Engineer: The target is FAS-associated death domain protein from Otophysi, possibly just one domain of it: MDKRGFRAMLLEISDKLTDDNVAKLKFLCTDVGIGKKKLEKIDTGIELFECLIERTAIGPENTELLRTLLDKVGQTVLIEKIDDYDRQTSRSPAGGLDAKERERINTATEVVVEQLGKKWPSVGRKLGLQQTQLEGIQEKHSRDLEEQVRELIRQWMRIKKENARVEDLIQALRDCKQNLTADLVERKLREL

The starting design is a 64-residue minibinder: DYEELMERYYRLLRLYYWLMEFARSLRGSGSPEDRELYKAAMRQMRRIARVIRKVMREMAKAAQ

The two are predicted to dock like this:
Amino acid sequence: MDKRGFRAMLLEISDKLTDDNVAKLKFLCTDVGIGKKKLEKIDTGIELFECLIERTAIGPENTELLRTLLDKVGQTVLIEKIDDYDRQTSRSPAGGLDAKERERINTATEVVVEQLGKKWPSVGRKLGLQQTQLEGIQEKHSRDLEEQVRELIRQWMRIKKENARVEDLIQALRDCKQNLTADLVERKLREL
Amino acid sequence: DYEELMERYYRLLRLYYWLMEFARSLRGSGSPEDRELYKAAMRQMRRIARVIRKVMREMAKAAQ
């Protein structure tokens, strides 16, 4: 059951990928462990996804890499297929983050990325990130404050998994006296 | 490298068989959603078949 639904989703995504999309996806996968020579030979999205499954980089209960990849190649419409799949499986004991909550966190993220600025490490500490993780984010994205904030939220969600709640993000903002940002997030969430 | 080509060939065959069985499961449904999914499966089968033929030619060259 899970395999049919997951692979059907991959089929739908693969069917809509352009050759340019596949080329960009292959480039983005160079550090996943597939091997450069194997990646060079892959011509289709469906074969690429099969290789990612073989490496356990994606699976029925692990769609985060796929989402990140599609975002980076600009295929936001195809991300909706992942959202639909994840929503359908959210009732499983092994399911991921609820789709409604993911939408709320995504909405909040856009506000936080625009508003938080240099205060993000303090917010990260309130969200439970370790100093070494915060330093890694700064080093990875040293000239891109927005990407640092996005990476902060991605790492927080990775830690919390299905327990991530937008209310915890809002509380962390308030704990760091980022009340205007928190107010804007709450307002944006009411518009959902 | 012939062993790498063989590994890829079998992966492609597994994908092709999965697509074929999946498309068969959609026959007779009548659902518009299932019909679109059937078409997507057939398109991917045609693409995979082309890749399989390419790999078979490369395997034939490597065997010489």
């Amino acid at each position: 059951m899970d395999k049919r639904g997951f692979r059907a989703m991959l089929l739908e995504i693969s069917d809509k990928l352009t050759d340019d999309n596949v080329a960009k996806l292959k480039f983005l996968c160079t550090d996943v462990g597939i091997g450069k020579k194997k990646l060079e030979k892959i011509d289709t999205g469906i074969e690429l996804f099969e290789c990612l499954i073989e490496r356990t980089a994606i699976g029925p209960e692990n769609t985060e890499l796929l989402r990140t990849l599609l975002d980076k190649v600009g295929q936001t419409v195809l991300i909706e297929k992942i959202d639909d799949y994840d929503r359908q499986t959210s009732r499983s004991p092994a399911g991921g983050l609820d789709a409604k909550e993911r939408e709320r966190i995504n909405t909040a993220t856009e506000v936080v990325v625009e508003q938080l600025g240099k205060k993000w490490p303090s917010v990260g500490r309130k969200l439970g990130l370790q100093q070494t993780q915060l330093e890694g984010i700064q080093e990875k994205h040293s000239r891109d404050l927005e990407e640092q904030v996005r990476e902060l939220i991605r790492q927080w969600m990775r830690i919390k998994k299905e327990n991530a709640r937008v209310e915890d993000l809002i509380q962390a903002l308030r704990d760091c006296k980022q009340n205007l940002t928190a107010d804007l997030v709450e307002r944006k969430l009411r518009e959902l | 490298d012939y062993e790498e080509l063989m590994e890829r060939y079998y992966r492609l065959l597994r994908l092709y068989y999965w697509l074929m069985e999946f498309a068969r499961s959609l026959r007779g449904s009548g659902s518009p959603e299932d019909r679109e999914l059937y078409k997507a499966a057939m398109r991917q089968m045609r693409r995979i078949a082309r890749v399989i033929r390419k790999v078979m030619r490369e395997m034939a060259k490597a065997a010489q």

Where do they meet?

Analyst: The binder's two helices cover a hydrophobic patch around target Leu11 and Ile46. On either side, binder arginines pair with acids: target Glu47 and Glu54 for helix 1, Asp15 and Asp19 for helix 2. All structures and binding outcomes here are computed predictions, not laboratory measurements.

Engineer: What does R11P+I48H do to the starting design?

Analyst: It brings a large predicted loss. Binder Arg11 forms salt bridges with target Glu47 and Glu54, and binder Ile48 rests against target Ile46; the variant has no reliable placement. Proline removes the charge and may distort helix 1, but neither mutation is isolated.

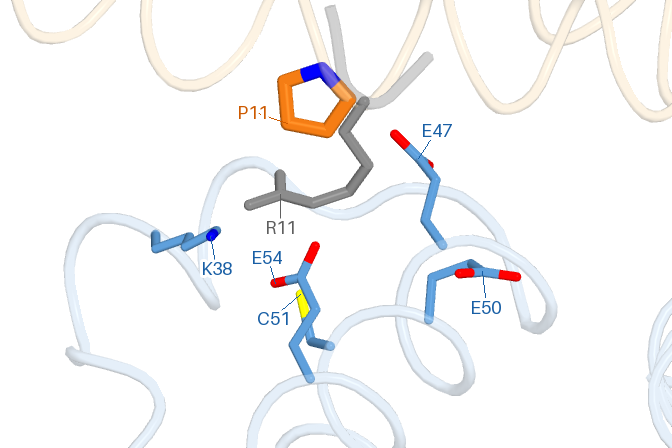
R11P, with the old side chain gray, the new one orange, and target residues, including Glu47 and Glu54, blue. The close-ups each come from a single predicted structure, whose polar contacts are dashed; the text follows the consensus of the predictions, so the two can differ.

Engineer: And F22L+R46P?

Analyst: Computed binding goes up, making this the incumbent, the design that further variants build on. Binder Phe22 lies against target Ala8 and Leu11, whereas leucine only grazes Leu11. Binder Trp18 and Leu37 gain contacts on that patch, perhaps because the smaller residue makes room. Binder position 46 has no stable contact before or after, though proline could reshape helix 2.

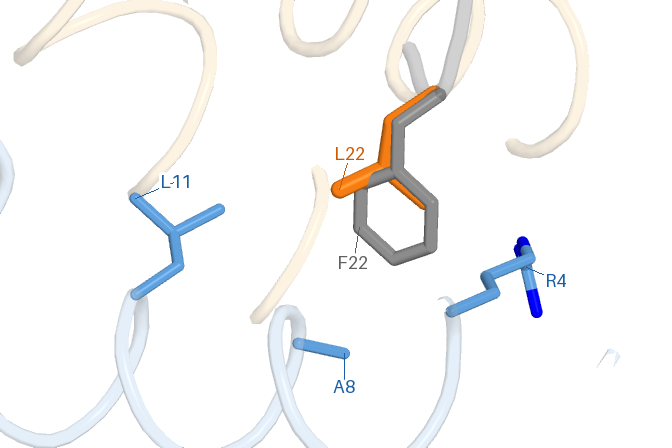
F22L beside target Arg4, Ala8 and Leu11.

Engineer: How does L26Y+L37E+R43Y+R47W fare?

Analyst: It is expected to hurt badly, and no dependable complex emerges. Binder Leu26 only brushes target Arg4, but binder Leu37 sits against target Ala8, Leu11 and Glu12, probably a poor setting for an acid. The aromatics at binder positions 43 and 47 also cannot keep the salt bridges to target Asp15 and Asp19.

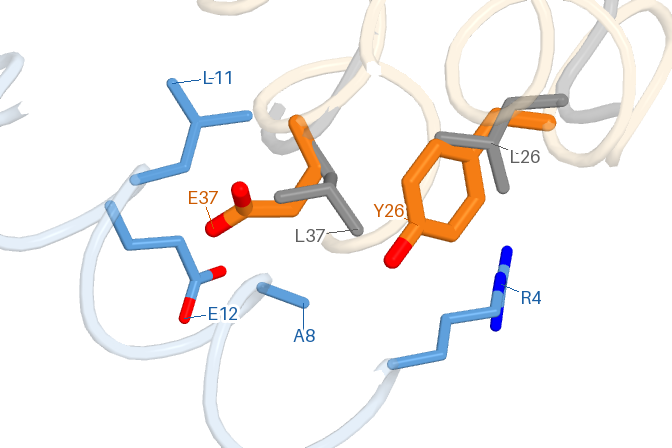
L37E and L26Y laid onto the incumbent's pose, near target Arg4, Ala8, Leu11 and Glu12.

Engineer: What about W18F+A40V?

Analyst: Computed binding falls sharply. Binder Trp18 covers target Arg7, Ala8 and Leu11, while binder Ala40 meets Leu11 and Asp15 from the other helix. Shrinking one while enlarging the other may spoil their joint fit, but the variant's placement is too uncertain to tell.

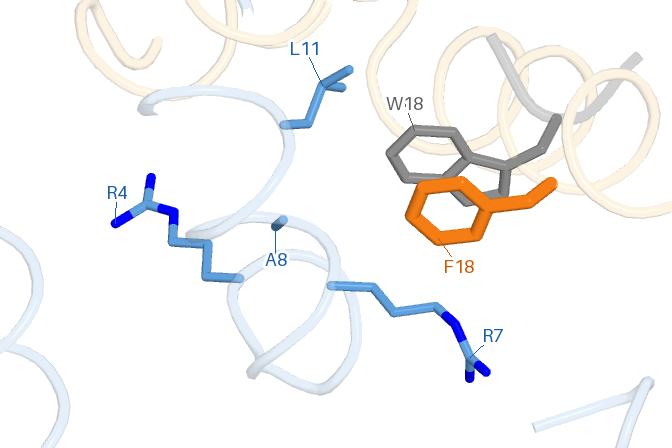
W18F among target Arg4, Arg7, Ala8 and Leu11.

Engineer: What happens with L37G+A40G+R43S+K54D?

Analyst: A large predicted loss, with no trustworthy pose. The glycines strip away side chains touching target Leu11 and probably loosen helix 2. Serine gives up the bridge to target Asp15, and binder Asp54 would put an acid near target Asp43. Any of these could contribute.

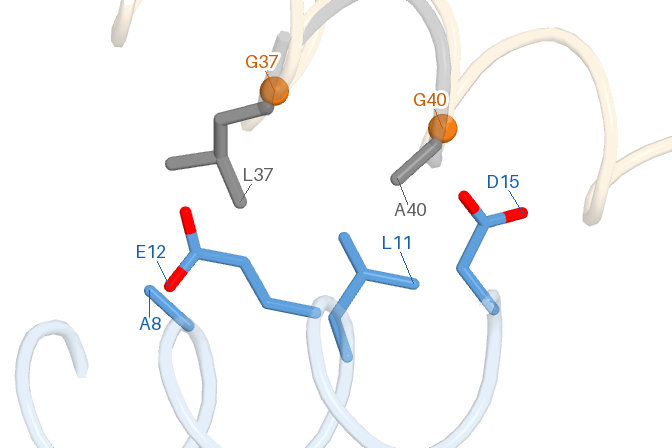
L37G and A40G laid onto the incumbent's pose, with target Ala8, Leu11, Glu12 and Asp15.

Engineer: And R8D+R11D+L12N?

Analyst: Computed binding is about level, so the incumbent stays. The binder arginines' bridges to target Glu47 and Glu54 disappear, and binder Asn12 hardly reaches Glu47. However, both new aspartates pair with target Lys38, and binder Gln44 gains a hydrogen bond to target Thr44. This edge of the target carries both charges, which may let one set of pairings replace another.

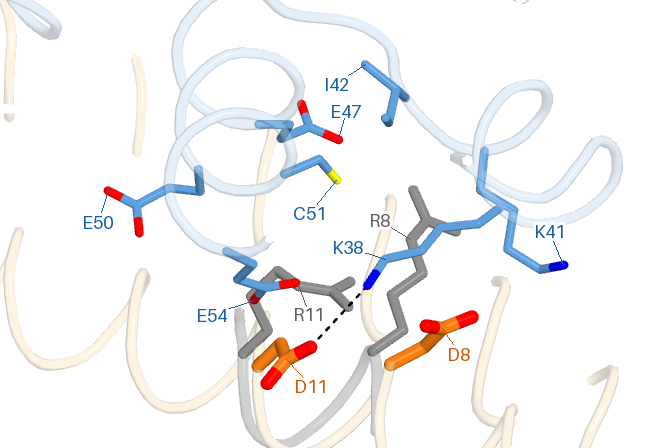
R11D and R8D near target Lys38, Lys41, Glu47 and Glu54.

Engineer: What comes of R8Y+L22R+A40K+R47Y?

Analyst: It is predicted to impair binding severely, leaving the binder without a clear placement. The tyrosines forfeit salt bridges to target Glu47 and Asp19. Binder positions 22 and 40 also bring long, charged side chains toward target Leu11, where burying them would probably be costly.

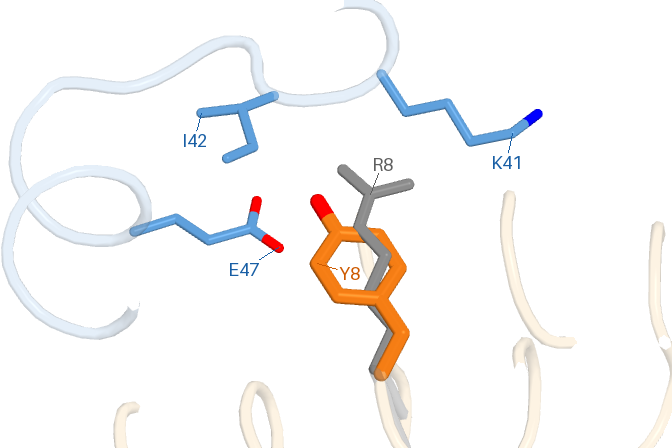
R8Y laid onto the incumbent's pose, beside target Lys41, Ile42 and Glu47.

Engineer: How about R11I+L12H+L22E?

Analyst: Computed binding goes down steeply. Binder Ile11 still touches target Glu54 but cannot form arginine's salt bridges, and binder Arg8 loses its bridge to target Glu47. Binder His12 gains a hydrogen bond to that glutamate, while binder Glu22 only skims target Ala8. Lost charge pairing and an acid beside the hydrophobic patch are both plausible causes.

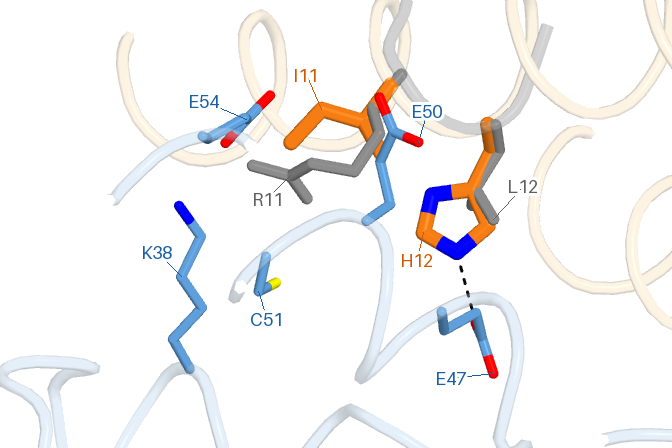
R11I and L12H with target Lys38, Glu47, Glu50 and Glu54.

Engineer: What does L15I+A40V give?

Analyst: No appreciable predicted change, and neither mutation is kept. Binder Ile15 retains leucine's contacts with target Ile46 and Glu50 and adds Glu47. Binder Val40 meets target Leu11 and Asp15 as alanine does, so valine can fit there, at least alongside binder Ile15 and Trp18.

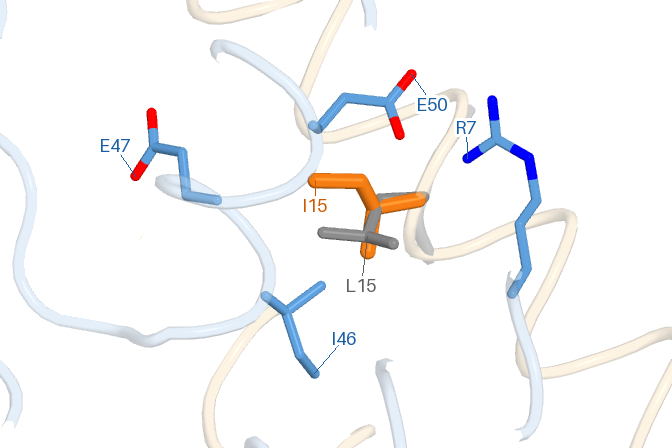
L15I near target Arg7, Ile46, Glu47 and Glu50.

Engineer: And R11Y+L26A?

Analyst: This pair is predicted to diminish binding greatly, and its pose is unresolved. Tyrosine cannot reproduce binder Arg11's bridges to target Glu47 and Glu54. Binder Leu26 has only a glancing contact with target Arg4, so position 11 is the likelier cause, though unproven.

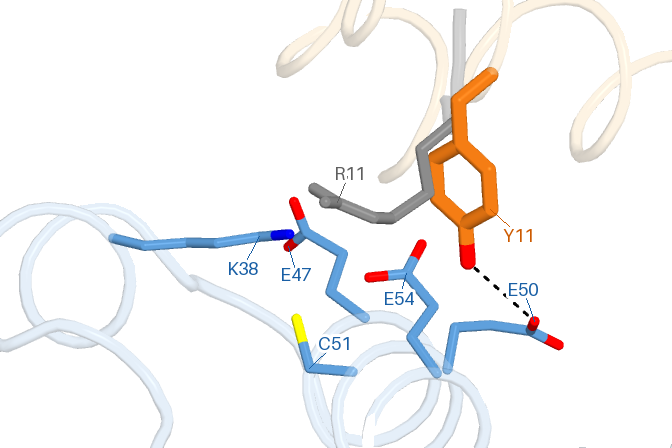
R11Y among target Lys38, Glu47, Glu50, Cys51 and Glu54.

Engineer: Where does L15D+A41D+K54V land?

Analyst: At a large predicted loss. Binder Asp15 pairs with target Arg7, but puts charge against target Ile46 and near Glu50. Binder Asp41 presses on target Leu11, and binder Val54 loses a faint contact with target Asp43. The pose shifts and binder Arg11 sheds contacts, suggesting that the hydrophobic patch resists buried acids.

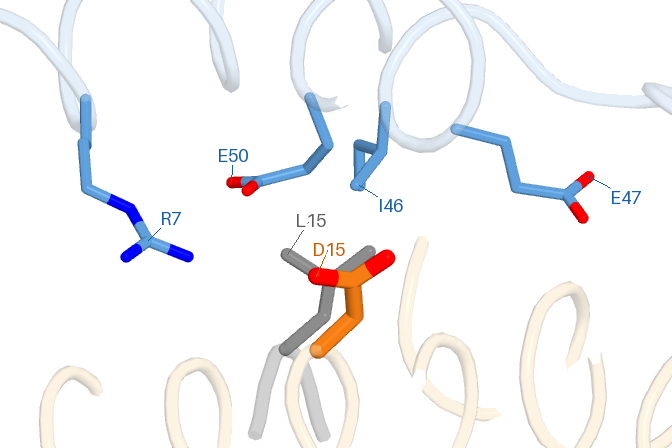
L15D beside target Arg7, Ile46, Glu47 and Glu50.

Engineer: What about L5A+W18L+G30K+A40V?

Analyst: It is expected to hurt greatly, with no convincing complex. Binder Leu5 and loop residue Gly30 have no lasting target contacts to lose. As in W18F+A40V, a smaller residue at binder position 18 accompanies valine at 40, a combination that may fit poorly around target Leu11.

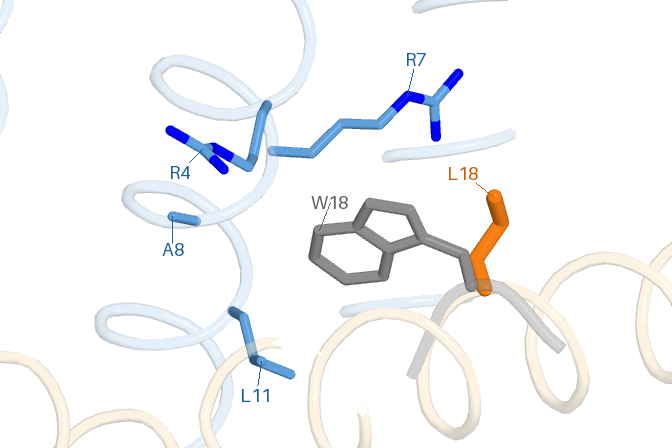
W18L with target Arg4, Arg7, Ala8 and Leu11.

Engineer: How does L15I+W18F+S31D do?

Analyst: It is predicted to improve binding and becomes the incumbent. Binder Ile15 adds contact with target Glu47, while binder Phe18 keeps only target Arg7. Asp31, in the binder's loop, has no stable contact itself, but nearby binder Glu33 gains a bridge to target Arg4. No mutation can be credited alone, though phenylalanine is evidently acceptable in this setting, with binder Ala40 retained.

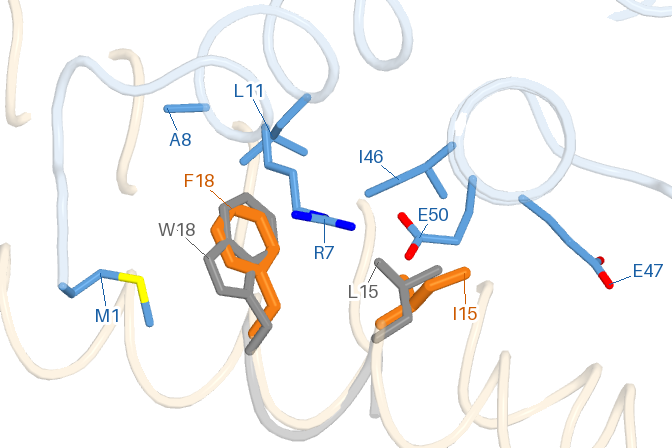
L15I and W18F near target Arg7, Leu11, Ile46, Glu47 and Glu50.

Engineer: And M6L+F18W+M45R+V55A?

Analyst: Computed binding hardly moves, so the incumbent stands. Restoring binder Trp18 recovers contacts with target Ala8 and Leu11, while the other mutated positions stay off the interface. More contacts need not mean a predicted gain.

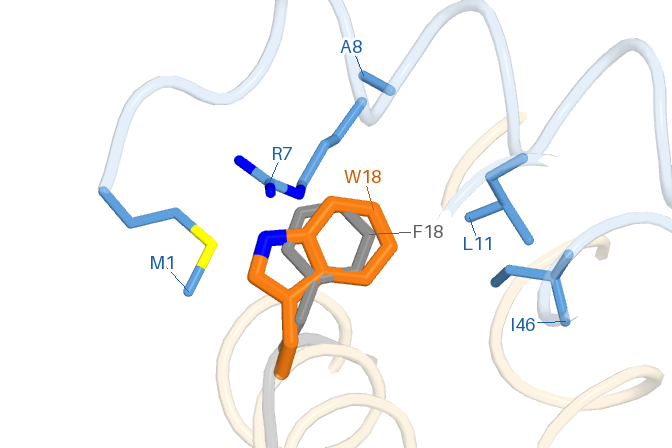
F18W among target Met1, Arg7, Ala8, Leu11 and Ile46.

Engineer: What does S25A+R47I+I48H+K61R do?

Analyst: It is predicted to boost binding, and all four mutations carry forward. Binder His48 keeps the contact with target Ile46 and adds a hydrogen bond to Thr44, which may suit this border between nonpolar and polar surface. Binder Ala25 settles against target Met1 and Lys3. Binder Ile47 gives up the bridge to target Asp19, and binder Arg61 has no steady partner. Elsewhere, binder Gln44 gains a hydrogen bond to target Asp15. Histidine's fit here points toward proline as the trouble in R11P+I48H.

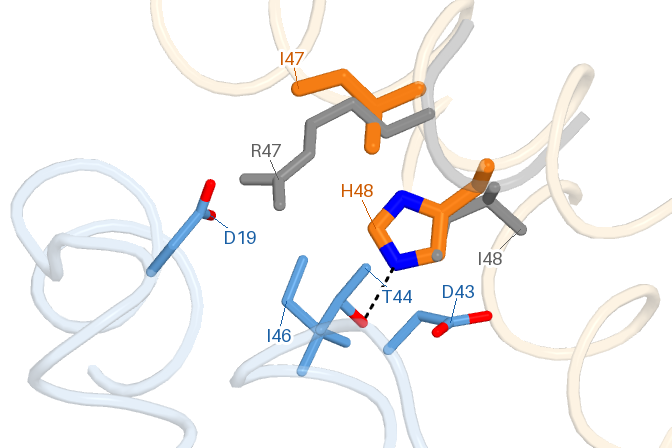
I48H and R47I with target Asp19, Asp43, Thr44 and Ile46.

Engineer: How about L19I+A23G?

Analyst: Predicted binding is essentially unchanged, and the incumbent remains. Binder Ile19 touches target Leu11 just as leucine does, suggesting that either hydrophobic shape serves. Binder position 23 holds no target contact as alanine or glycine.

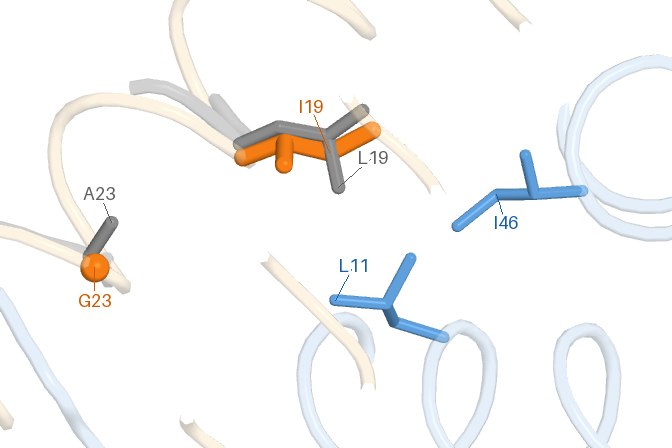
L19I and A23G with target Leu11 and Ile46.

Engineer: And A40V+M45A?

Analyst: Computed binding goes down. Binder Val40 still meets target Leu11 and Asp15, but binder Leu37 loses Leu11, as it does in L15I+A40V. Valine may crowd its neighbours, at a cost that seems to appear when binder Trp18 is absent. Binder position 45 is off the interface, though an indirect effect is possible.

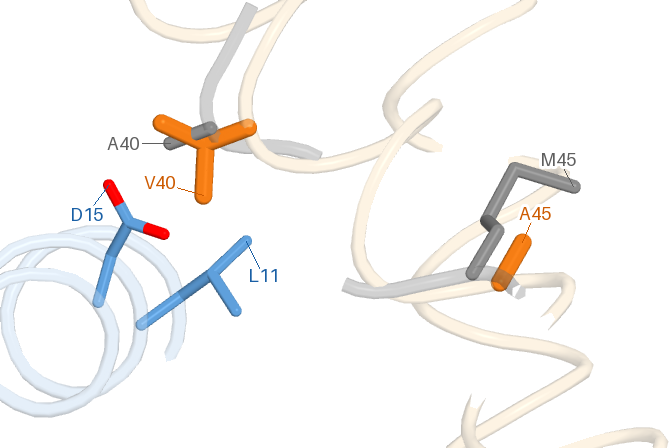
A40V and M45A with target Leu11 and Asp15.

Engineer: What happens with E4D+E58D?

Analyst: The prediction is about even, so neither is adopted. The shorter binder Asp4 loses the bridge to target Lys37, and binder position 58 has no regular partner either way. Binder Lys54 also loses its bridge to target Asp43, suggesting that these peripheral pairs matter little.

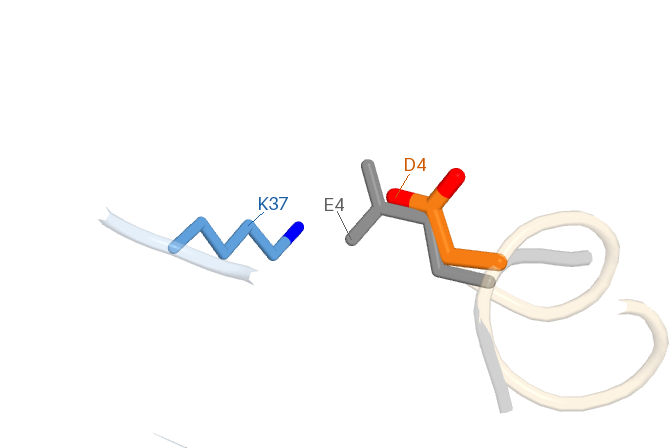
E4D beside target Lys37.

Engineer: Which design comes out best overall?

Analyst: The one carrying L15I+W18F+F22L+S25A+S31D+R46P+R47I+I48H+K61R, a large predicted gain over the start with a confidently modelled interface: DYEELMERYYRLLRIYYFLMELARALRGSGDPEDRELYKAAMRQMPIHARVIRKVMREMARAAQ

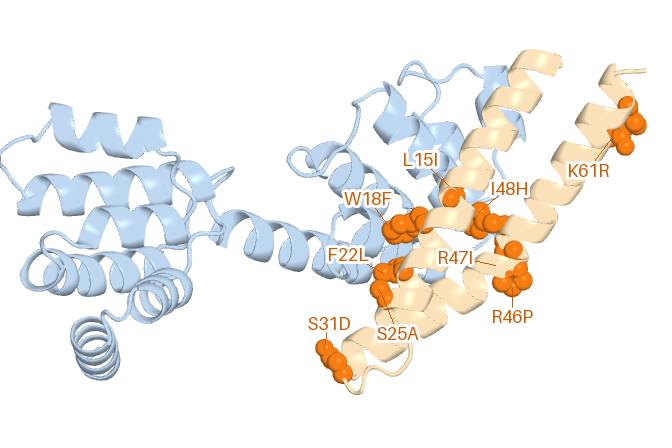
The final complex, with the target pale blue, the binder pale orange, and side chains that differ from the start as orange spheres.

Engineer: So what does this target want from a binder?

Analyst: The predictions favor a nonpolar centre: binder Ile15 on target Ile46, and binder Leu19, Leu37 and a small Ala40 around target Leu11. An aromatic at binder position 18 lies against target Arg7, while binder Leu22 and Ala25 cover target Met1. At the border, binder Gln44 and His48 supply hydrogen bonds to target Asp15 and Thr44.

Around that centre they favor matched charges. Binder Arg8 pairs with target Asp43 and Glu47, binder Arg11 and Arg14 with target Glu54, and binder Arg43 with target Asp15. In the final complex, binder Asp31, Glu33 and Asp34 all engage target Arg4. Aspartates at binder positions 8 and 11 appear to be a comparable alternative, using target Lys38.

Because the mutations come in groups, the cautions are inferences. The predictions disfavor uncharged replacements at binder position 11, charges against target Leu11 or Ile46, glycines on the contact face of helix 2, and valine at binder position 40 without tryptophan at 18.